Interviewer: What is the target?

Designer: A bacterial glutaredoxin domain-containing protein, possibly just one domain of it. The binder is a nanobody.

Interviewer: The target sequence is MGKIVIYGKDGWPYTQEAREALGPDAEYHDVIKDGLRLTEMLTWSGGTRKVPVIIRDGEASIGWEGGT

The starting nanobody is DVQLVESGGGLVHPGGSLRLSCAASGRTSSIYAVGWFRQAPGKDREFVAAIGWRRGFTYYADSVQGRFTISRDNDKNSVYLQMNSLKPEDTAVYYCAAMRRPRNLPSPDEYDYWGRGTQVTVSS

This is the structural model for those sequences.
Amino acid sequence: MGKIVIYGKDGWPYTQEAREALGPDAEYHDVIKDGLRLTEMLTWSGGTRKVPVIIRDGEASIGWEGGT
Amino acid sequence: DVQLVESGGGLVHPGGSLRLSCAASGRTSSIYAVGWFRQAPGKDREFVAAIGWRRGFTYYADSVQGRFTISRDNDKNSVYLQMNSLKPEDTAVYYCAAMRRPRNLPSPDEYDYWGRGTQVTVSS
């Protein structure tokens, strides 16, 4: 099972739901608080600022269960 | 069309515990999330914790993380706030609030329904 990375915003329901579902071992970055992580996220997302952006197995998905 | 009623407030010594309840009635199927806020005299309303109504998330303010636990009982249309290791700084009126749509959880302006509050006093 590969490493999971979540880019999100603290207090946004879809980000919090993704974090609960993917568990404490997922690496999490708040892109509002850390501009370098926002830049990383935008590289993966192709420029969209919608959160969460979830990286697993080298592939990005945008949103959690259809929500951003 | 949603009513929220808080209960369980009271006076407790520092280090003590208290459990608040928020009972929802009316069109409760319209609720997306429930939050707890608190307001001490002369201060702005402060976010405490939030929980998804039918969705799997919780979220806590830094000041209560590890001491407070939010939970729900969907069969009773209720949300609970277990408060442990209480401090004098936790003294406030505690309000529950509900939002109908996904919005920023710590922002009180995003909540559509509010209870009338229950007083919590932590003093020696």

Where do they meet?

Designer: Around the target's loop from Lys9 to Trp12 and the helix after it, which carries Pro13, Tyr14, Gln16, Glu17 and Glu20. Numbering is sequential along each chain, not an antibody scheme. All structures and binding outcomes here are computed, not measured.

Interviewer: How would binding shift if the binder took on Thr58→Arg?

Designer: It would probably strengthen. In CDR2, threonine hydrogen-bonds to the target's Glu20. Arginine makes that a salt bridge, its positive charge suiting the acidic helix. This becomes the best design so far.

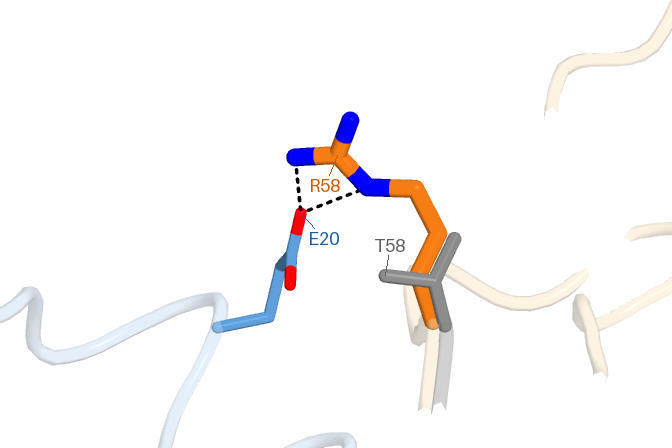
Thr58→Arg beside Glu20, with the old side chain gray, the new one orange and target residues blue. Only one of the repeated predictions is pictured each time, with dashes for its possible hydrogen bonds; the text follows the consensus of the predictions, so the two can differ.

Interviewer: Suppose Phe57→Asp were introduced. What would happen?

Designer: Binding would probably weaken sharply, with no reliable placement on the target. This CDR2 ring rests against the target's Pro13, Gln16 and Glu17. Aspartate removes that broad surface and may repel Glu17. Phenylalanine stays.

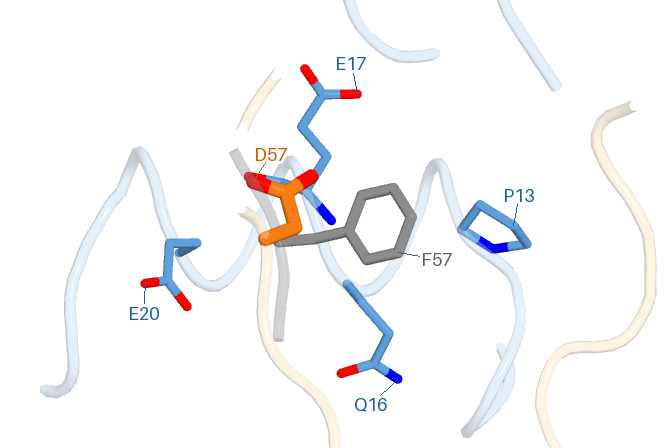
Phe57→Asp, overlaid on the earlier pose, with the target's Pro13, Gln16, Glu17 and Glu20.

Interviewer: Is binding preserved in the Phe57→Asn variant?

Designer: No, it's predicted to fall steeply, again without a dependable pose. Asparagine is neutral, so repulsion cannot be the whole story. Losing the ring probably matters most.

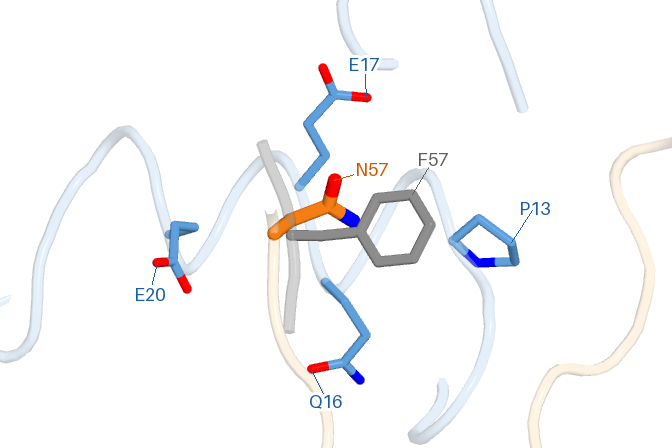
Phe57→Asn, overlaid on the earlier pose, with the target's Pro13, Gln16, Glu17 and Glu20.

Interviewer: Tell me plainly whether Tyr32→Phe helps or harms.

Designer: It helps, by prediction. In CDR1, tyrosine touches the target's Pro13, while phenylalanine reaches Tyr14 too. The binder's Arg55 gains contact with Tyr14 and hydrogen bonds to the target backbone at Trp64 and Glu65, though its Asn104 loses close contact with Trp12. Removing the hydroxyl may let the ring settle better on this nonpolar patch. The mutation carries forward.

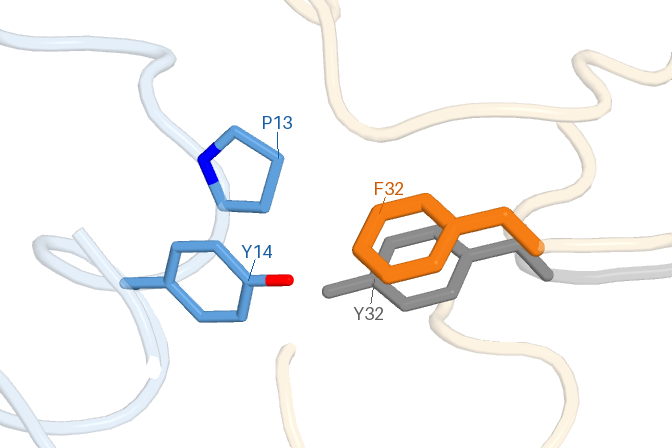
Tyr32→Phe beside the target's Pro13 and Tyr14.

Interviewer: How would Gly56→His together with Phe57→Leu shift binding?

Designer: It would likely weaken greatly. In CDR2, glycine's backbone hydrogen bond to the target's Glu17 gives way to histidine touching and hydrogen-bonding Glu20. Leucine keeps Pro13 and Glu17 but misses Gln16, and the binder's Arg55 loses its recent gains. Neither mutation can be blamed alone, and both are dropped.

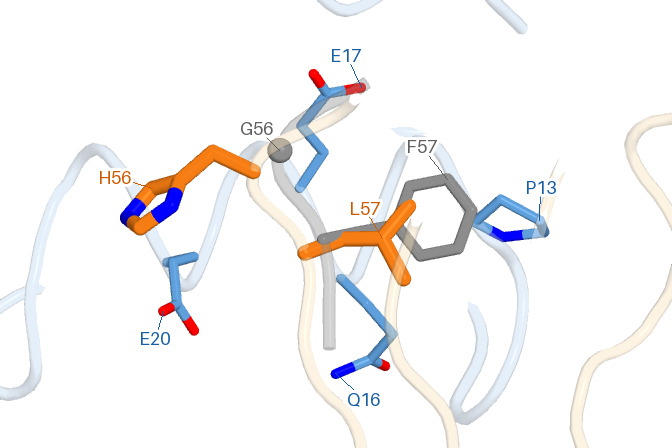
Gly56→His and Phe57→Leu with the target's Pro13, Gln16, Glu17 and Glu20.

Interviewer: Suppose the binder had Tyr59→Glu. What then?

Designer: Binding would probably be far weaker, and no credible complex emerges. This CDR2 tyrosine spans the target's Asp10, Gly11 and Gln16. Glutamate gives up the flat ring and could bring negative charge near Asp10. Tyrosine stays.

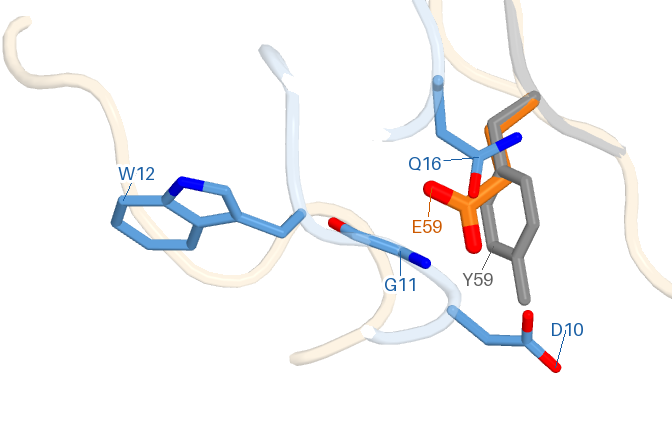
Tyr59→Glu, overlaid on the earlier pose, with the target's Asp10, Gly11, Trp12 and Gln16.

Interviewer: Is binding preserved with Asn104→Asp and Ser107→Leu?

Designer: Preserved and improved, in the prediction. In CDR3, asparagine only grazes the target's Lys9, Gly11 and Trp12. Aspartate forms a salt bridge with Lys9 and sits against Trp12. Position 107 makes no lasting target contact as either residue. The charge pair is a plausible explanation, but the mutations are not tested separately. Both join the best design so far.

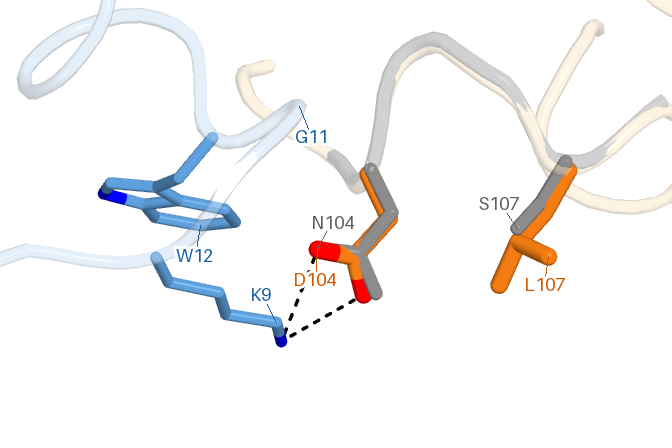
Asn104→Asp and Ser107→Leu, with the target's Lys9, Gly11 and Trp12.

Interviewer: Does Pro102→Trp help or harm?

Designer: It's predicted to harm badly, leaving no trustworthy pose. This CDR3 proline nestles against the target's Tyr14. Tryptophan may be too bulky there, and it removes proline's restraint on the loop. Proline stays.

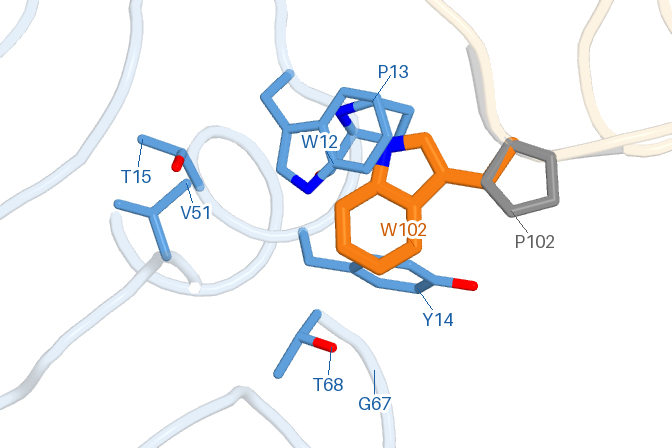
Pro102→Trp, overlaid on the earlier pose, with target residues including Trp12, Pro13 and Tyr14.

Interviewer: How would binding shift with Phe32→Tyr and Pro102→Met?

Designer: It would likely weaken a great deal. Methionine touches the target's Trp12 and Pro13 as well as Tyr14. But the restored tyrosine loses Tyr14, and the binder's Arg55 loses Tyr14, Trp64 and Glu65, undoing what phenylalanine brought. Either mutation could contribute to the drop, and neither is kept.

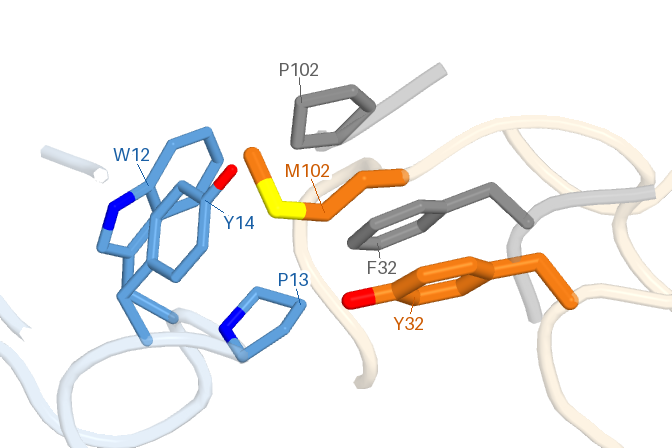
Phe32→Tyr and Pro102→Met beside the target's Trp12, Pro13 and Tyr14.

Interviewer: Suppose Leu105→Ser were introduced. What would happen?

Designer: Binding would probably fall sharply. This CDR3 leucine covers the target's Gly11 and Pro13 and forms a backbone-to-backbone hydrogen bond with Gly11. Serine keeps that bond and adds another to Gly11, but loses the nonpolar cover. The binder's Arg58 gains contact with Glu20, while its Asp104 leaves Trp12. An extra hydrogen bond apparently cannot replace leucine's bulk, so leucine stays.

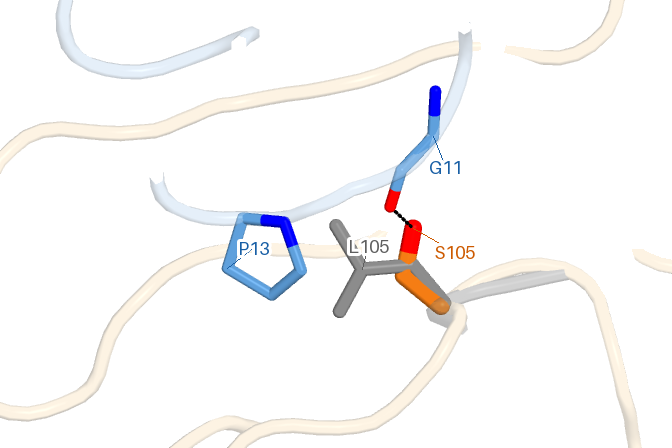
Leu105→Ser beside the target's Gly11 and Pro13.

Interviewer: Is binding preserved in the Phe32→Trp variant?

Designer: No, it's predicted to be reduced. Tryptophan touches the target's Pro13 and Tyr14 just as phenylalanine does, so the contacts don't explain the loss. The larger ring may fit less comfortably. Phenylalanine stays.

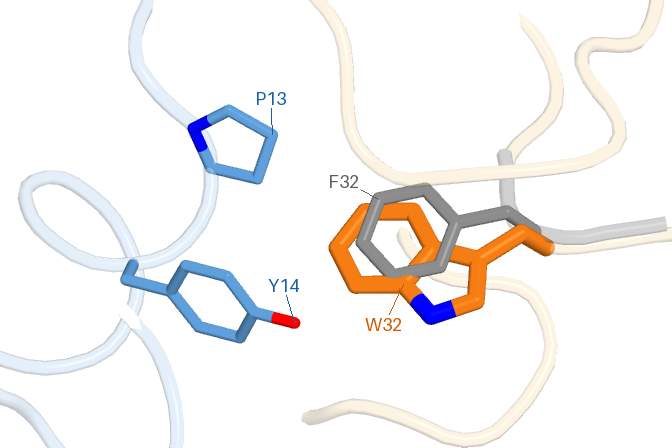
Phe32→Trp beside the target's Pro13 and Tyr14.

Interviewer: Tell me plainly whether Arg55→Tyr with Leu105→Val helps or harms.

Designer: The pair is expected to harm severely, with no convincing placement. In CDR2, arginine forms a salt bridge with the target's Glu17, touches Tyr14 and bonds to the backbone of Trp64 and Glu65. Tyrosine lacks that charge, and valine has less reach than leucine for covering Gly11 and Pro13. Their effects can't be separated, and both are discarded.

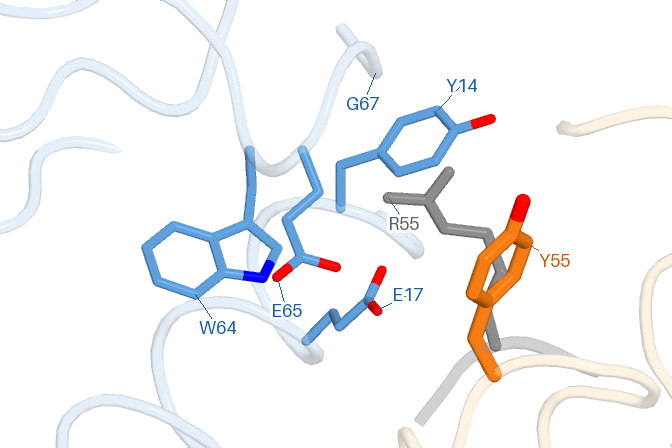
Arg55→Tyr, overlaid on the earlier pose, with the target's Tyr14, Glu17, Trp64, Glu65 and Gly67.

Interviewer: How would binding shift with Tyr59→Thr?

Designer: It would likely weaken considerably. Threonine touches and hydrogen-bonds to the target's Gln16 but loses Asp10 and Gly11, and the binder's Asp104 loses Trp12. It seems too short to span helix and loop as tyrosine does, and is not kept.

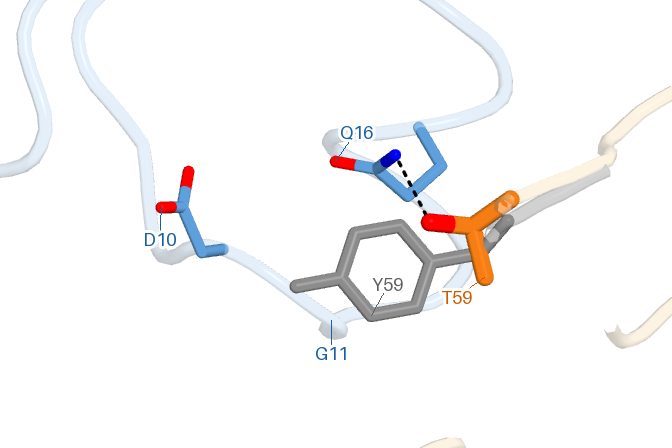
Tyr59→Thr with the target's Asp10, Gly11 and Gln16.

Interviewer: Suppose Pro106→Phe were introduced. What then?

Designer: Binding would probably be much weaker. Both residues touch the target's Gly11, but the binder's Asp104 again loses Trp12. Proline may hold this stretch of CDR3 in shape, and it stays.

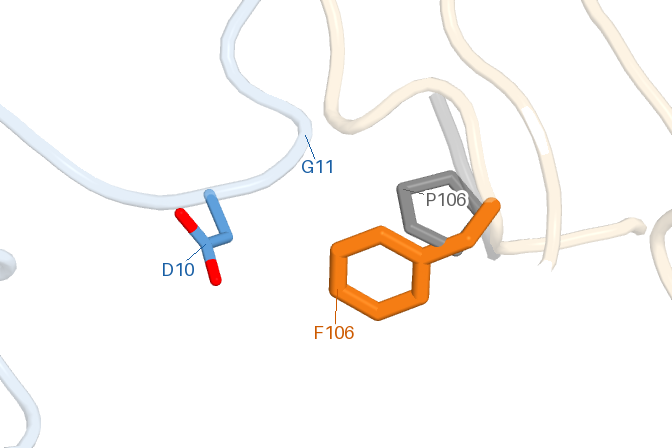
Pro106→Phe near the target's Asp10 and Gly11.

Interviewer: Is binding preserved in the Tyr59→Asn variant?

Designer: No, it's predicted to drop heavily. Like threonine, asparagine hydrogen-bonds to the target's Gln16 while Asp10 and Gly11 are lost, as is the contact between Asp104 and Trp12. With acidic and neutral replacements all faring poorly, the ring's breadth looks important. Tyrosine stays.

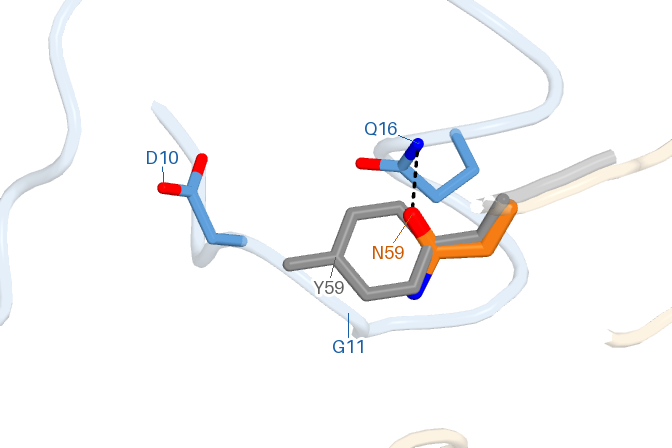
Tyr59→Asn with the target's Asp10, Gly11 and Gln16.

Interviewer: Does Pro102→Glu help or harm?

Designer: It harms greatly in the prediction, and no reliable pose remains. A charged, flexible side chain replaces the proline against the target's Tyr14. Taken with the tryptophan and methionine variants, this suggests a preference for proline's compact, rigid ring.

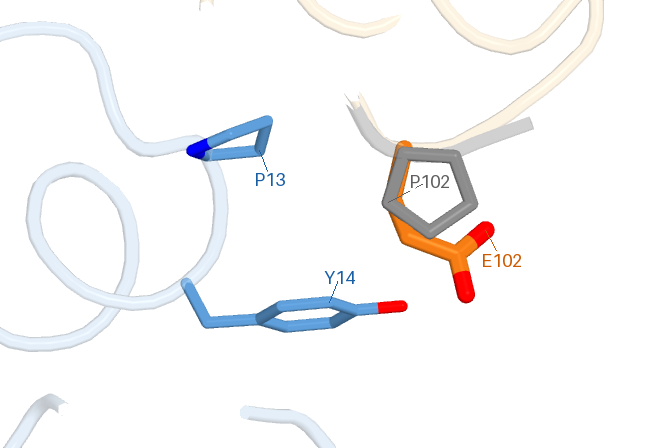
Pro102→Glu, overlaid on the earlier pose, with the target's Pro13 and Tyr14.

Interviewer: Which design is best overall?

Designer: The one carrying Tyr32→Phe, Thr58→Arg, Asn104→Asp and Ser107→Leu. It is predicted to bind far better than the start, with moderate confidence in the modelled interface.

Its sequence is DVQLVESGGGLVHPGGSLRLSCAASGRTSSIFAVGWFRQAPGKDREFVAAIGWRRGFRYYADSVQGRFTISRDNDKNSVYLQMNSLKPEDTAVYYCAAMRRPRDLPLPDEYDYWGRGTQVTVSS

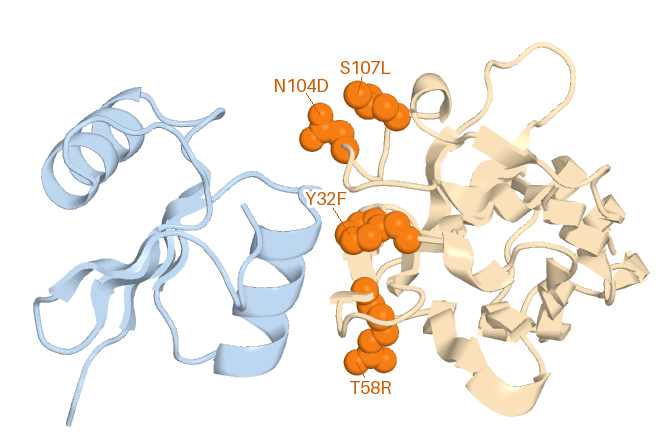
The final complex, with the target pale blue, the binder pale orange and side chains that differ from the start as orange spheres.

Interviewer: What does this target want from a binder?

Designer: The predictions favor nonpolar cover over the target's Gly11, Pro13 and Tyr14, supplied by the binder's Phe32, Phe57 and Leu105 and the compact Pro102 and Pro106. They favor the broad ring of Tyr59 between the target's loop and helix. Around that center they favor matched charges: the binder's Arg55 with Glu17, Arg58 with Glu20 and, less certainly, Asp104 with Lys9.

They disfavor small polar or acidic residues in place of Phe57 or Tyr59, serine in place of Leu105, anything tried that is larger than phenylalanine at 32, and the replacements tried for either proline. In these models, an added hydrogen bond does not make up for lost nonpolar contact.